The target is a CBS domain-containing protein from Candidatus Thermoplasmatota.

Its sequence is: MLVKEVMSKNPVTINFKQTVLDACKIYKENKVGCIIVTDEDRCIGLVTERDIIERTICEGRDPKTTQIFEIMSSDLKTVHALDNLEKAIEIMKQNNIKKLPVLKEESIIGIITVTDISEARPDLSKRFIDSWVKTRWSD

Our starting binder is: HLSRAEREAFGYKLLRIFLEYEPEERLALVRDAAREFGLDPSQAEDIYEDFRDAGRAFFAGHGVLSWDFNQ

Every structure and every change in binding that we discuss is a computer prediction, with nothing measured at the bench.

Given Y12P and D68F, the first variant is expected to fall short of its parent, the starting binder. Proline in helix 1 still touches target I129, as tyrosine did, but it tends to disrupt helices. In helix 4, phenylalanine trades the aspartate's salt bridge with target K98 for packing against K98 and V114. Either change could be responsible, and we keep neither.

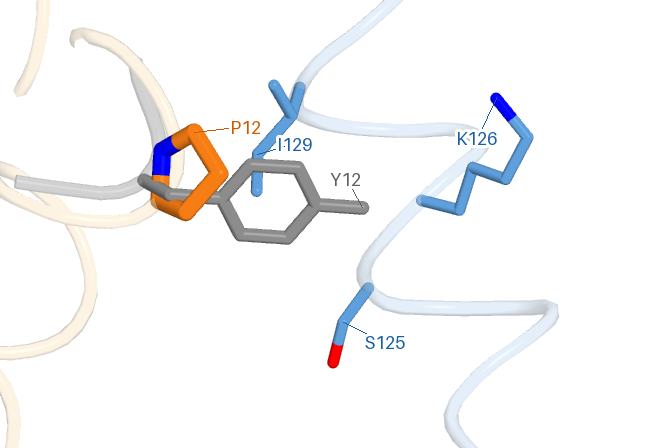
Y12P is shown beside target S125, K126 and I129, with the old side chain gray, the new one orange and target residues blue. Each close-up shows one of several predicted models, with close polar atoms joined by dashes; a bond that most other predictions lack is treated as absent in the text.

Relative to the parent, D46E with F58H makes the predicted interaction stronger. Both sit in helix 3. The longer glutamate preserves the salt bridge to target R136, while histidine stays against target R127 and F128 and lets go of L124. A more polar ring may suit a spot beside arginine, though we cannot divide the credit. This becomes our parent.

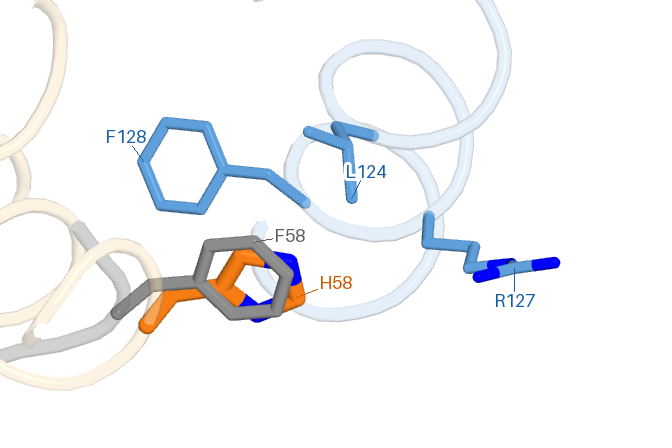
F58H is shown with target L124, R127 and F128.

Next comes the binder carrying V64E and W67H, both in helix 4, which is predicted to underperform the parent badly. Valine lay against target I89, V114 and I117. Glutamate finds a salt bridge with target R121 but retains only I89 from that patch. Histidine merely grazes target N96, where tryptophan covered K93, N96 and K98. A charge on a hydrophobic patch is a plausible cost, but both positions lose packing.

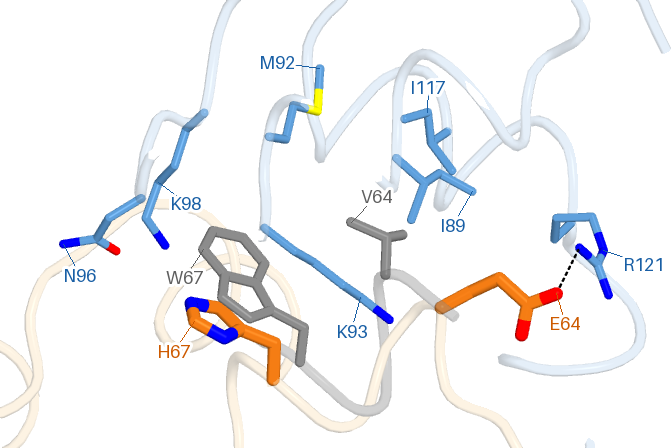
V64E and W67H are shown with target I89, M92, K93, N96, K98, I117 and R121.

R4Y with G11W may render the binder far less potent than the parent. In helix 1, R4 has no steady partner, and G11 lies just within reach of target I129 and W132. The variant has no reliable modelled placement, so we have no new contacts to read. Perhaps tryptophan cannot fit where glycine allows such a close approach.

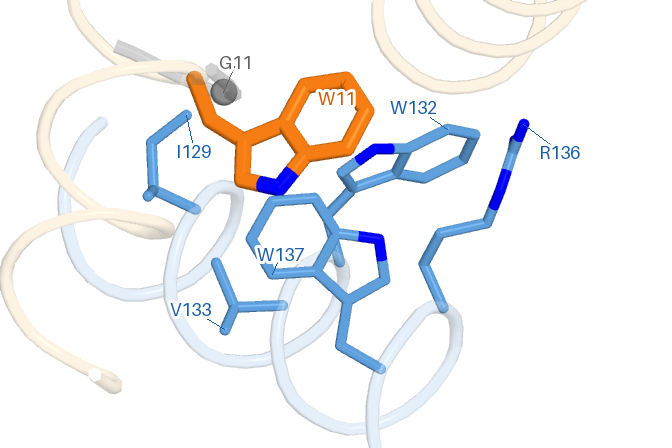
G11W is shown with target I129, W132, V133, R136 and W137.

With L15W and E22Q, we expect weaker binding than the parent's. Leucine in helix 1 only brushed target S125 and I129; tryptophan packs against both, adds F128 and hydrogen bonds to S118. Meanwhile, binder L19, F51 and F59 lose contacts, so the big ring may be crowding its neighbours. The loop substitution E22Q also removes a negative charge near target R50 and K98.

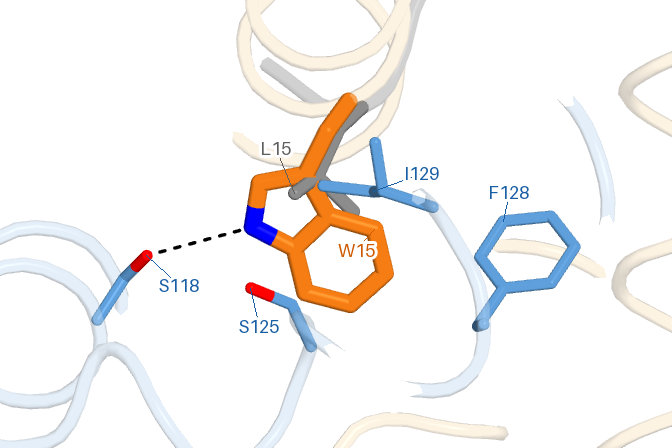
L15W is shown with target S118, S125, F128 and I129.

Introducing E20L and E24Q makes the modelled interaction much weaker than the parent's. Position 20, in helix 1, only skims target K98 and T115 with either side chain. In helix 2, neutral glutamine loses the salt bridge that E24 made with target R50. Removing two acids from beside a positively charged surface is a likely explanation.

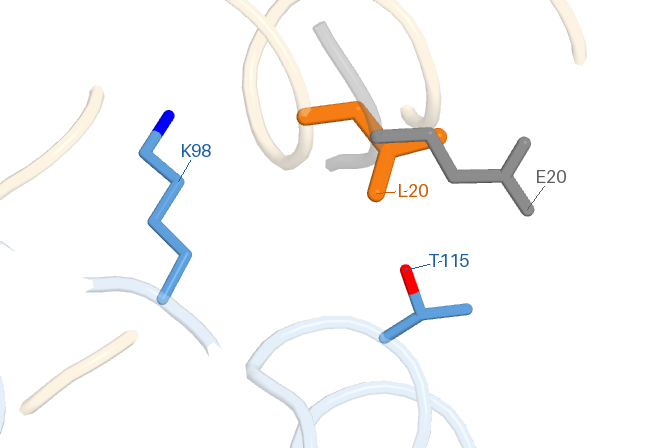
E20L is shown with target K98 and T115.

Now take F18K with V64T, a variant predicted to bind far less well than the parent. In helix 1, lysine brings a positive charge near target K98, and the backbone hydrogen bond from position 18 to that residue disappears. Threonine is about valine's size, but polar, and it keeps target I89 while losing V114 and I117. Again, a polar residue at 64 accompanies poorer coverage of this patch.

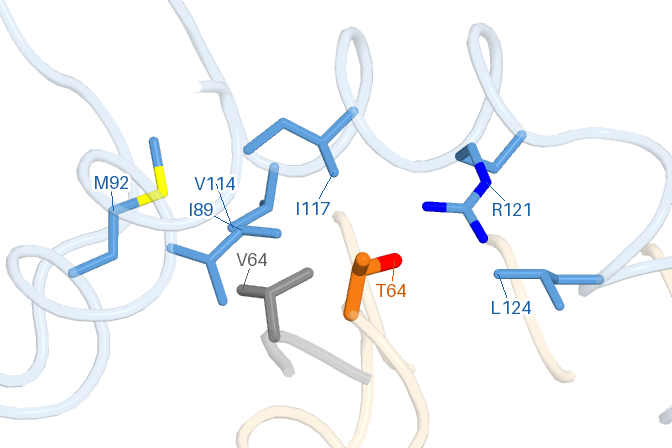
V64T is shown with target I89, M92, V114, I117, R121 and L124.

Together, E24D and A54H may leave the binder far less potent than the parent. E24 pairs with target R50, and A54 in helix 3 rests on target F128. The variant cannot be placed on the target with confidence. Histidine might be too large for the alanine's space, or aspartate too short to reach the arginine; this pair alone cannot tell us.

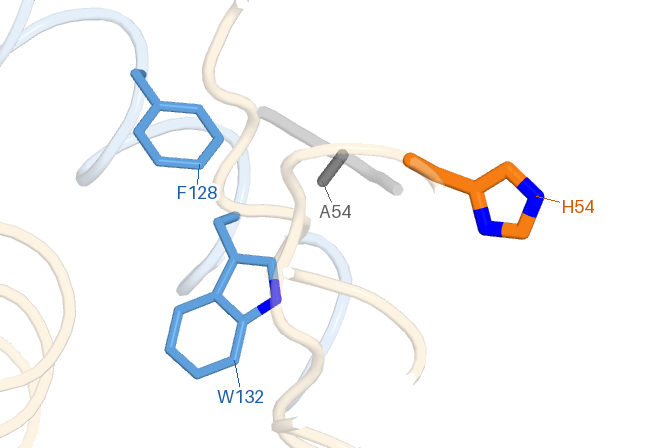
A54H is shown with target F128 and W132, the variant laid onto the earlier design's pose.

Given E24D again, now with Q43E, the variant is expected to surpass the parent. Aspartate does reach target R50, which points to A54H as the likelier problem a moment ago. In helix 3, Q43 had no steady partner, whereas glutamate forms a salt bridge with target R136. More negative charge near that arginine may help. We carry both substitutions forward.

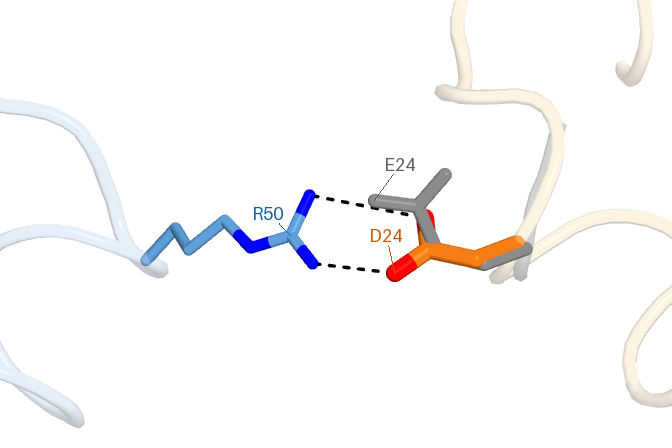
E24D is shown with target R50.

Relative to this new parent, H58F with V64E greatly weakens the predicted interaction. Restoring phenylalanine recovers packing on target L124 but sacrifices the histidine's hydrogen bond to that residue's backbone. E64 again pairs with target R121, this time keeping I89 and I117 but losing V114. The recurring result suggests that this salt bridge is a poor exchange for valine's hydrophobic fit.

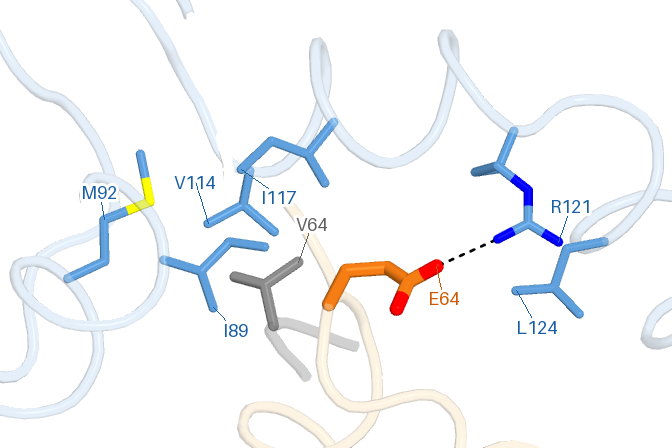
V64E is shown with target I89, M92, V114, I117, R121 and L124.

Here is the binder carrying W67H and D68V, which is predicted to outperform the parent. Histidine gives up tryptophan's packing on target K98, keeps K93 and N96, adds M92 and hydrogen bonds to the backbone of I97. Valine drops the salt bridge to target K98 but stays against V114, a suitably nonpolar partner. Binder Q71 now meets K98, although the bridge from binder E43 and some H58 contacts vanish.

We saw W67H fare poorly alongside V64E, so its fit may depend on valine anchoring the same helix. This variant is our new parent.

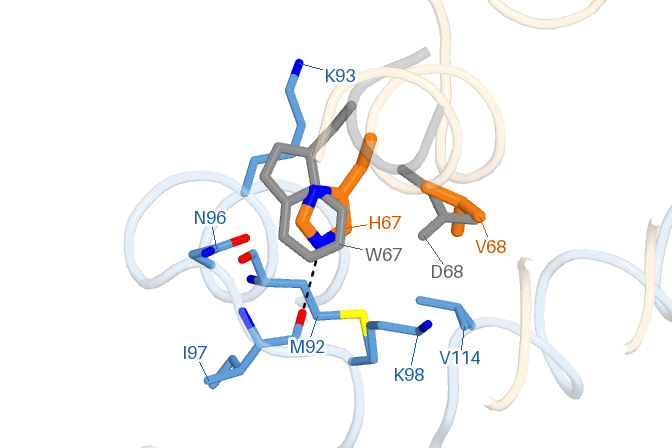
W67H and D68V are shown with target M92, K93, N96, I97, K98 and V114.

E25A with H67E may make the binder much less potent than the parent. Alanine in helix 2 cannot maintain the salt bridge from E25 to target R50. Glutamate at 67 keeps only target K93, losing M92, N96 and the hydrogen bond to I97. Nearby lysines might seem to invite an acid, but a ring that packs and donates a hydrogen bond appears better suited.

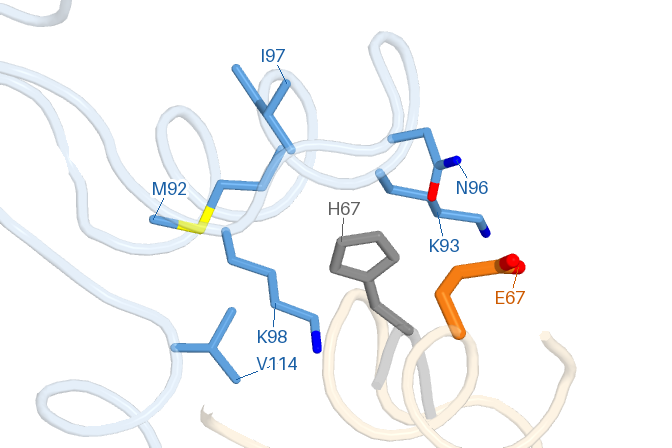
H67E is shown with target M92, K93, N96, I97, K98 and V114.

With L19Y and L65Y, the variant is expected to fall far short of the parent. Tyrosine in helix 1 keeps the leucine's contacts with target V114 and S118, but the backbone hydrogen bond to K98 goes. In helix 4, where L65 scarcely met the target, tyrosine packs on V114, S118 and L124 and hydrogen bonds to the S118 backbone. Yet binder D50, V64 and H67 lose contacts. Two large rings converging here may push the established interface out of place.

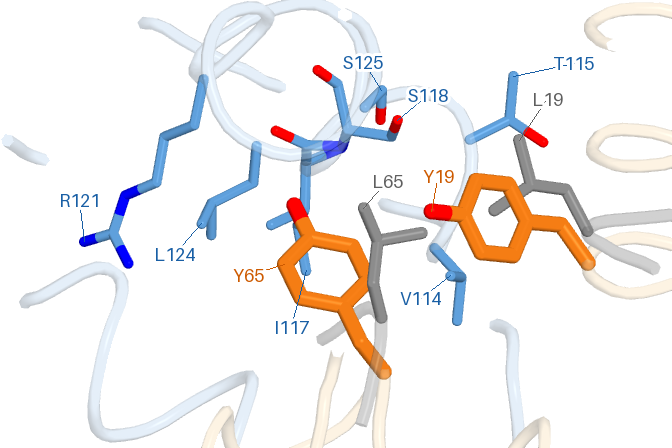
L19Y and L65Y are shown with target V114, T115, I117, S118, R121, L124 and S125.

Compared with the parent, Y12F and E25D make the predicted interaction neither clearly stronger nor weaker. Phenylalanine stays on target I129 and adds S125 and K126, while aspartate preserves the salt bridge to target R50. The tyrosine's hydroxyl and the glutamate's extra length both seem dispensable. We stay with the parent.

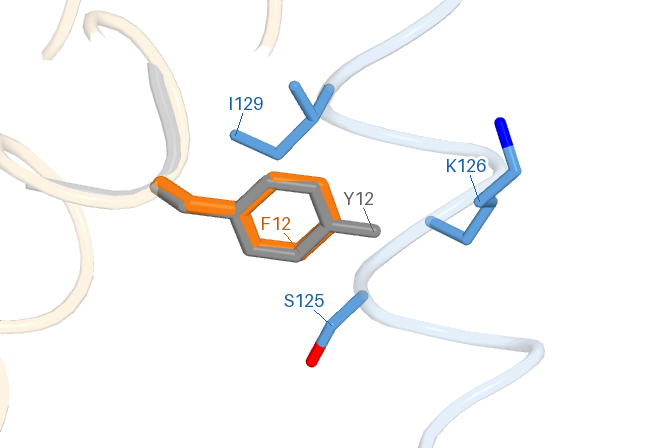
Y12F is shown with target S125, K126 and I129.

Consider next F59L with F69Y, predicted to underperform the parent by a wide margin. Both phenylalanines, from helices 3 and 4, lie against target F128. Leucine loses that contact, whereas tyrosine retains it but brings a hydroxyl into nonpolar surroundings. Either could disturb the aromatic cluster.

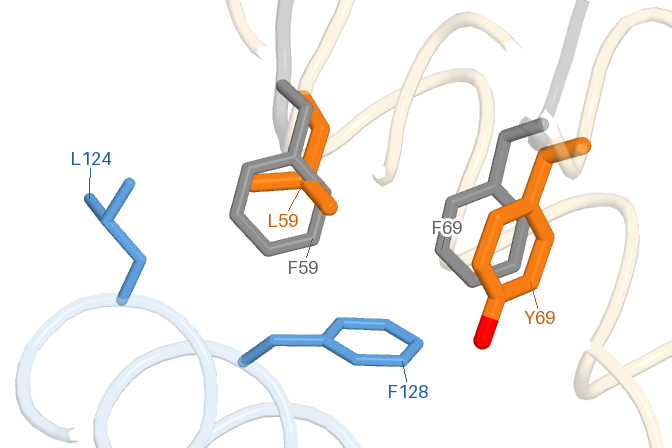
F69Y and F59L are shown with target L124 and F128.

R26K with F69L may leave the binder far less potent than the parent. Lysine in helix 2 preserves the positive charge close to target K98, so any repulsion remains. Leucine at 69 loses target F128, and binder H67 slips from M92 and N96. I would suspect the missing ring, although R26K could contribute.

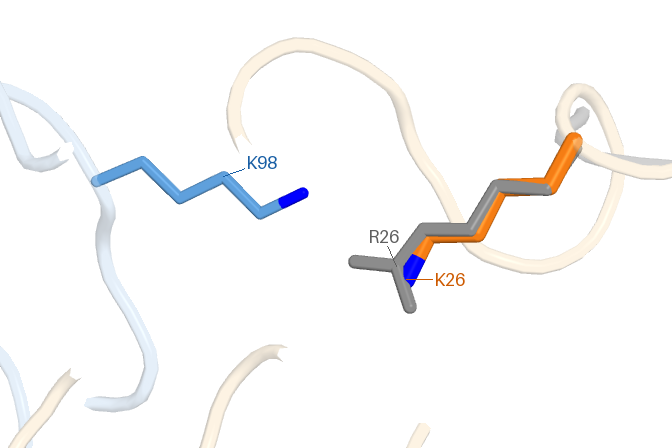
R26K is shown with target K98.

Given R26A and Q71I, the variant is expected to bind much more weakly than the parent. Alanine removes the like charge near target K98, which ought to help. But isoleucine at the binder's tail only packs on K98, where glutamine also made a hydrogen bond, and the backbone bond from binder L19 to K98 goes too. Those losses may outweigh the relief, or R26 may have a structural role that these contacts do not reveal.

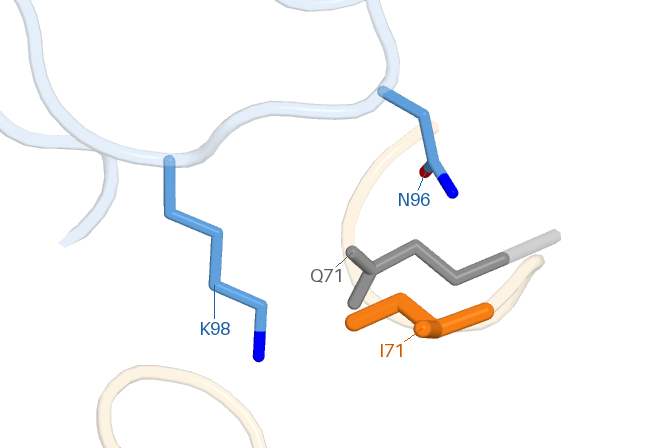
Q71I is shown with target N96 and K98.

Our best design therefore carries E24D, Q43E, D46E, F58H, W67H and D68V. It has a confidently modelled interface and is predicted to bind far better than the starting binder.

Its sequence is: HLSRAEREAFGYKLLRIFLEYEPDERLALVRDAAREFGLDPSEAEEIYEDFRDAGRAHFAGHGVLSHVFNQ

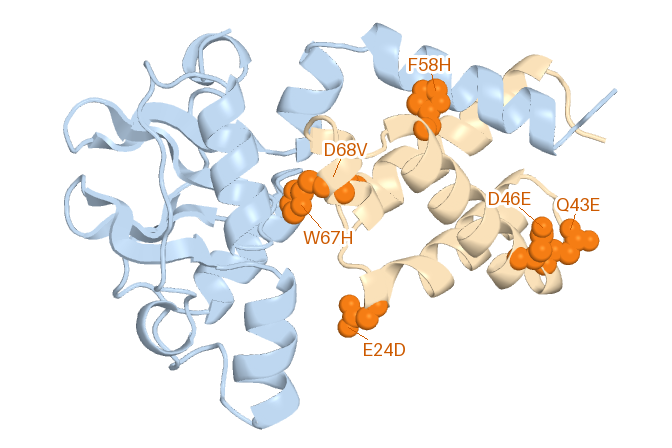
The final complex has the target in pale blue and the binder in pale orange, with side chains that differ from the start as orange spheres.

So what does this target want? Remembering that our substitutions came in pairs, the predictions favor a hydrophobic centre around target F128, with phenylalanines at binder positions 51, 59 and 69, a small alanine at 54 and histidine at 58. Along helix 1, binder F10, an aromatic ring at 12 and L14 cover target I129, W132 and W137, with glycine retained at 11. Valines at 64 and 68 suit the patch of target I89, V114 and I117, while histidine at 67 reaches the backbone of target I97.

Around that centre, the predictions favor acids at binder 24 and 25 for target R50, and at 46 and 50 for target R136; the bridge from 43 is less consistent. Target K98 is held by hydrogen bonds from the binder backbone at 18, 19 and 21 and from Q71.

They argue against polar residues at 64, neutralizing the acids facing target R50, shrinking the phenylalanines at 59 and 69, and bulky rings at 11, 15, 19, 54 or 65. An added contact seems worth little if it displaces the ones already there.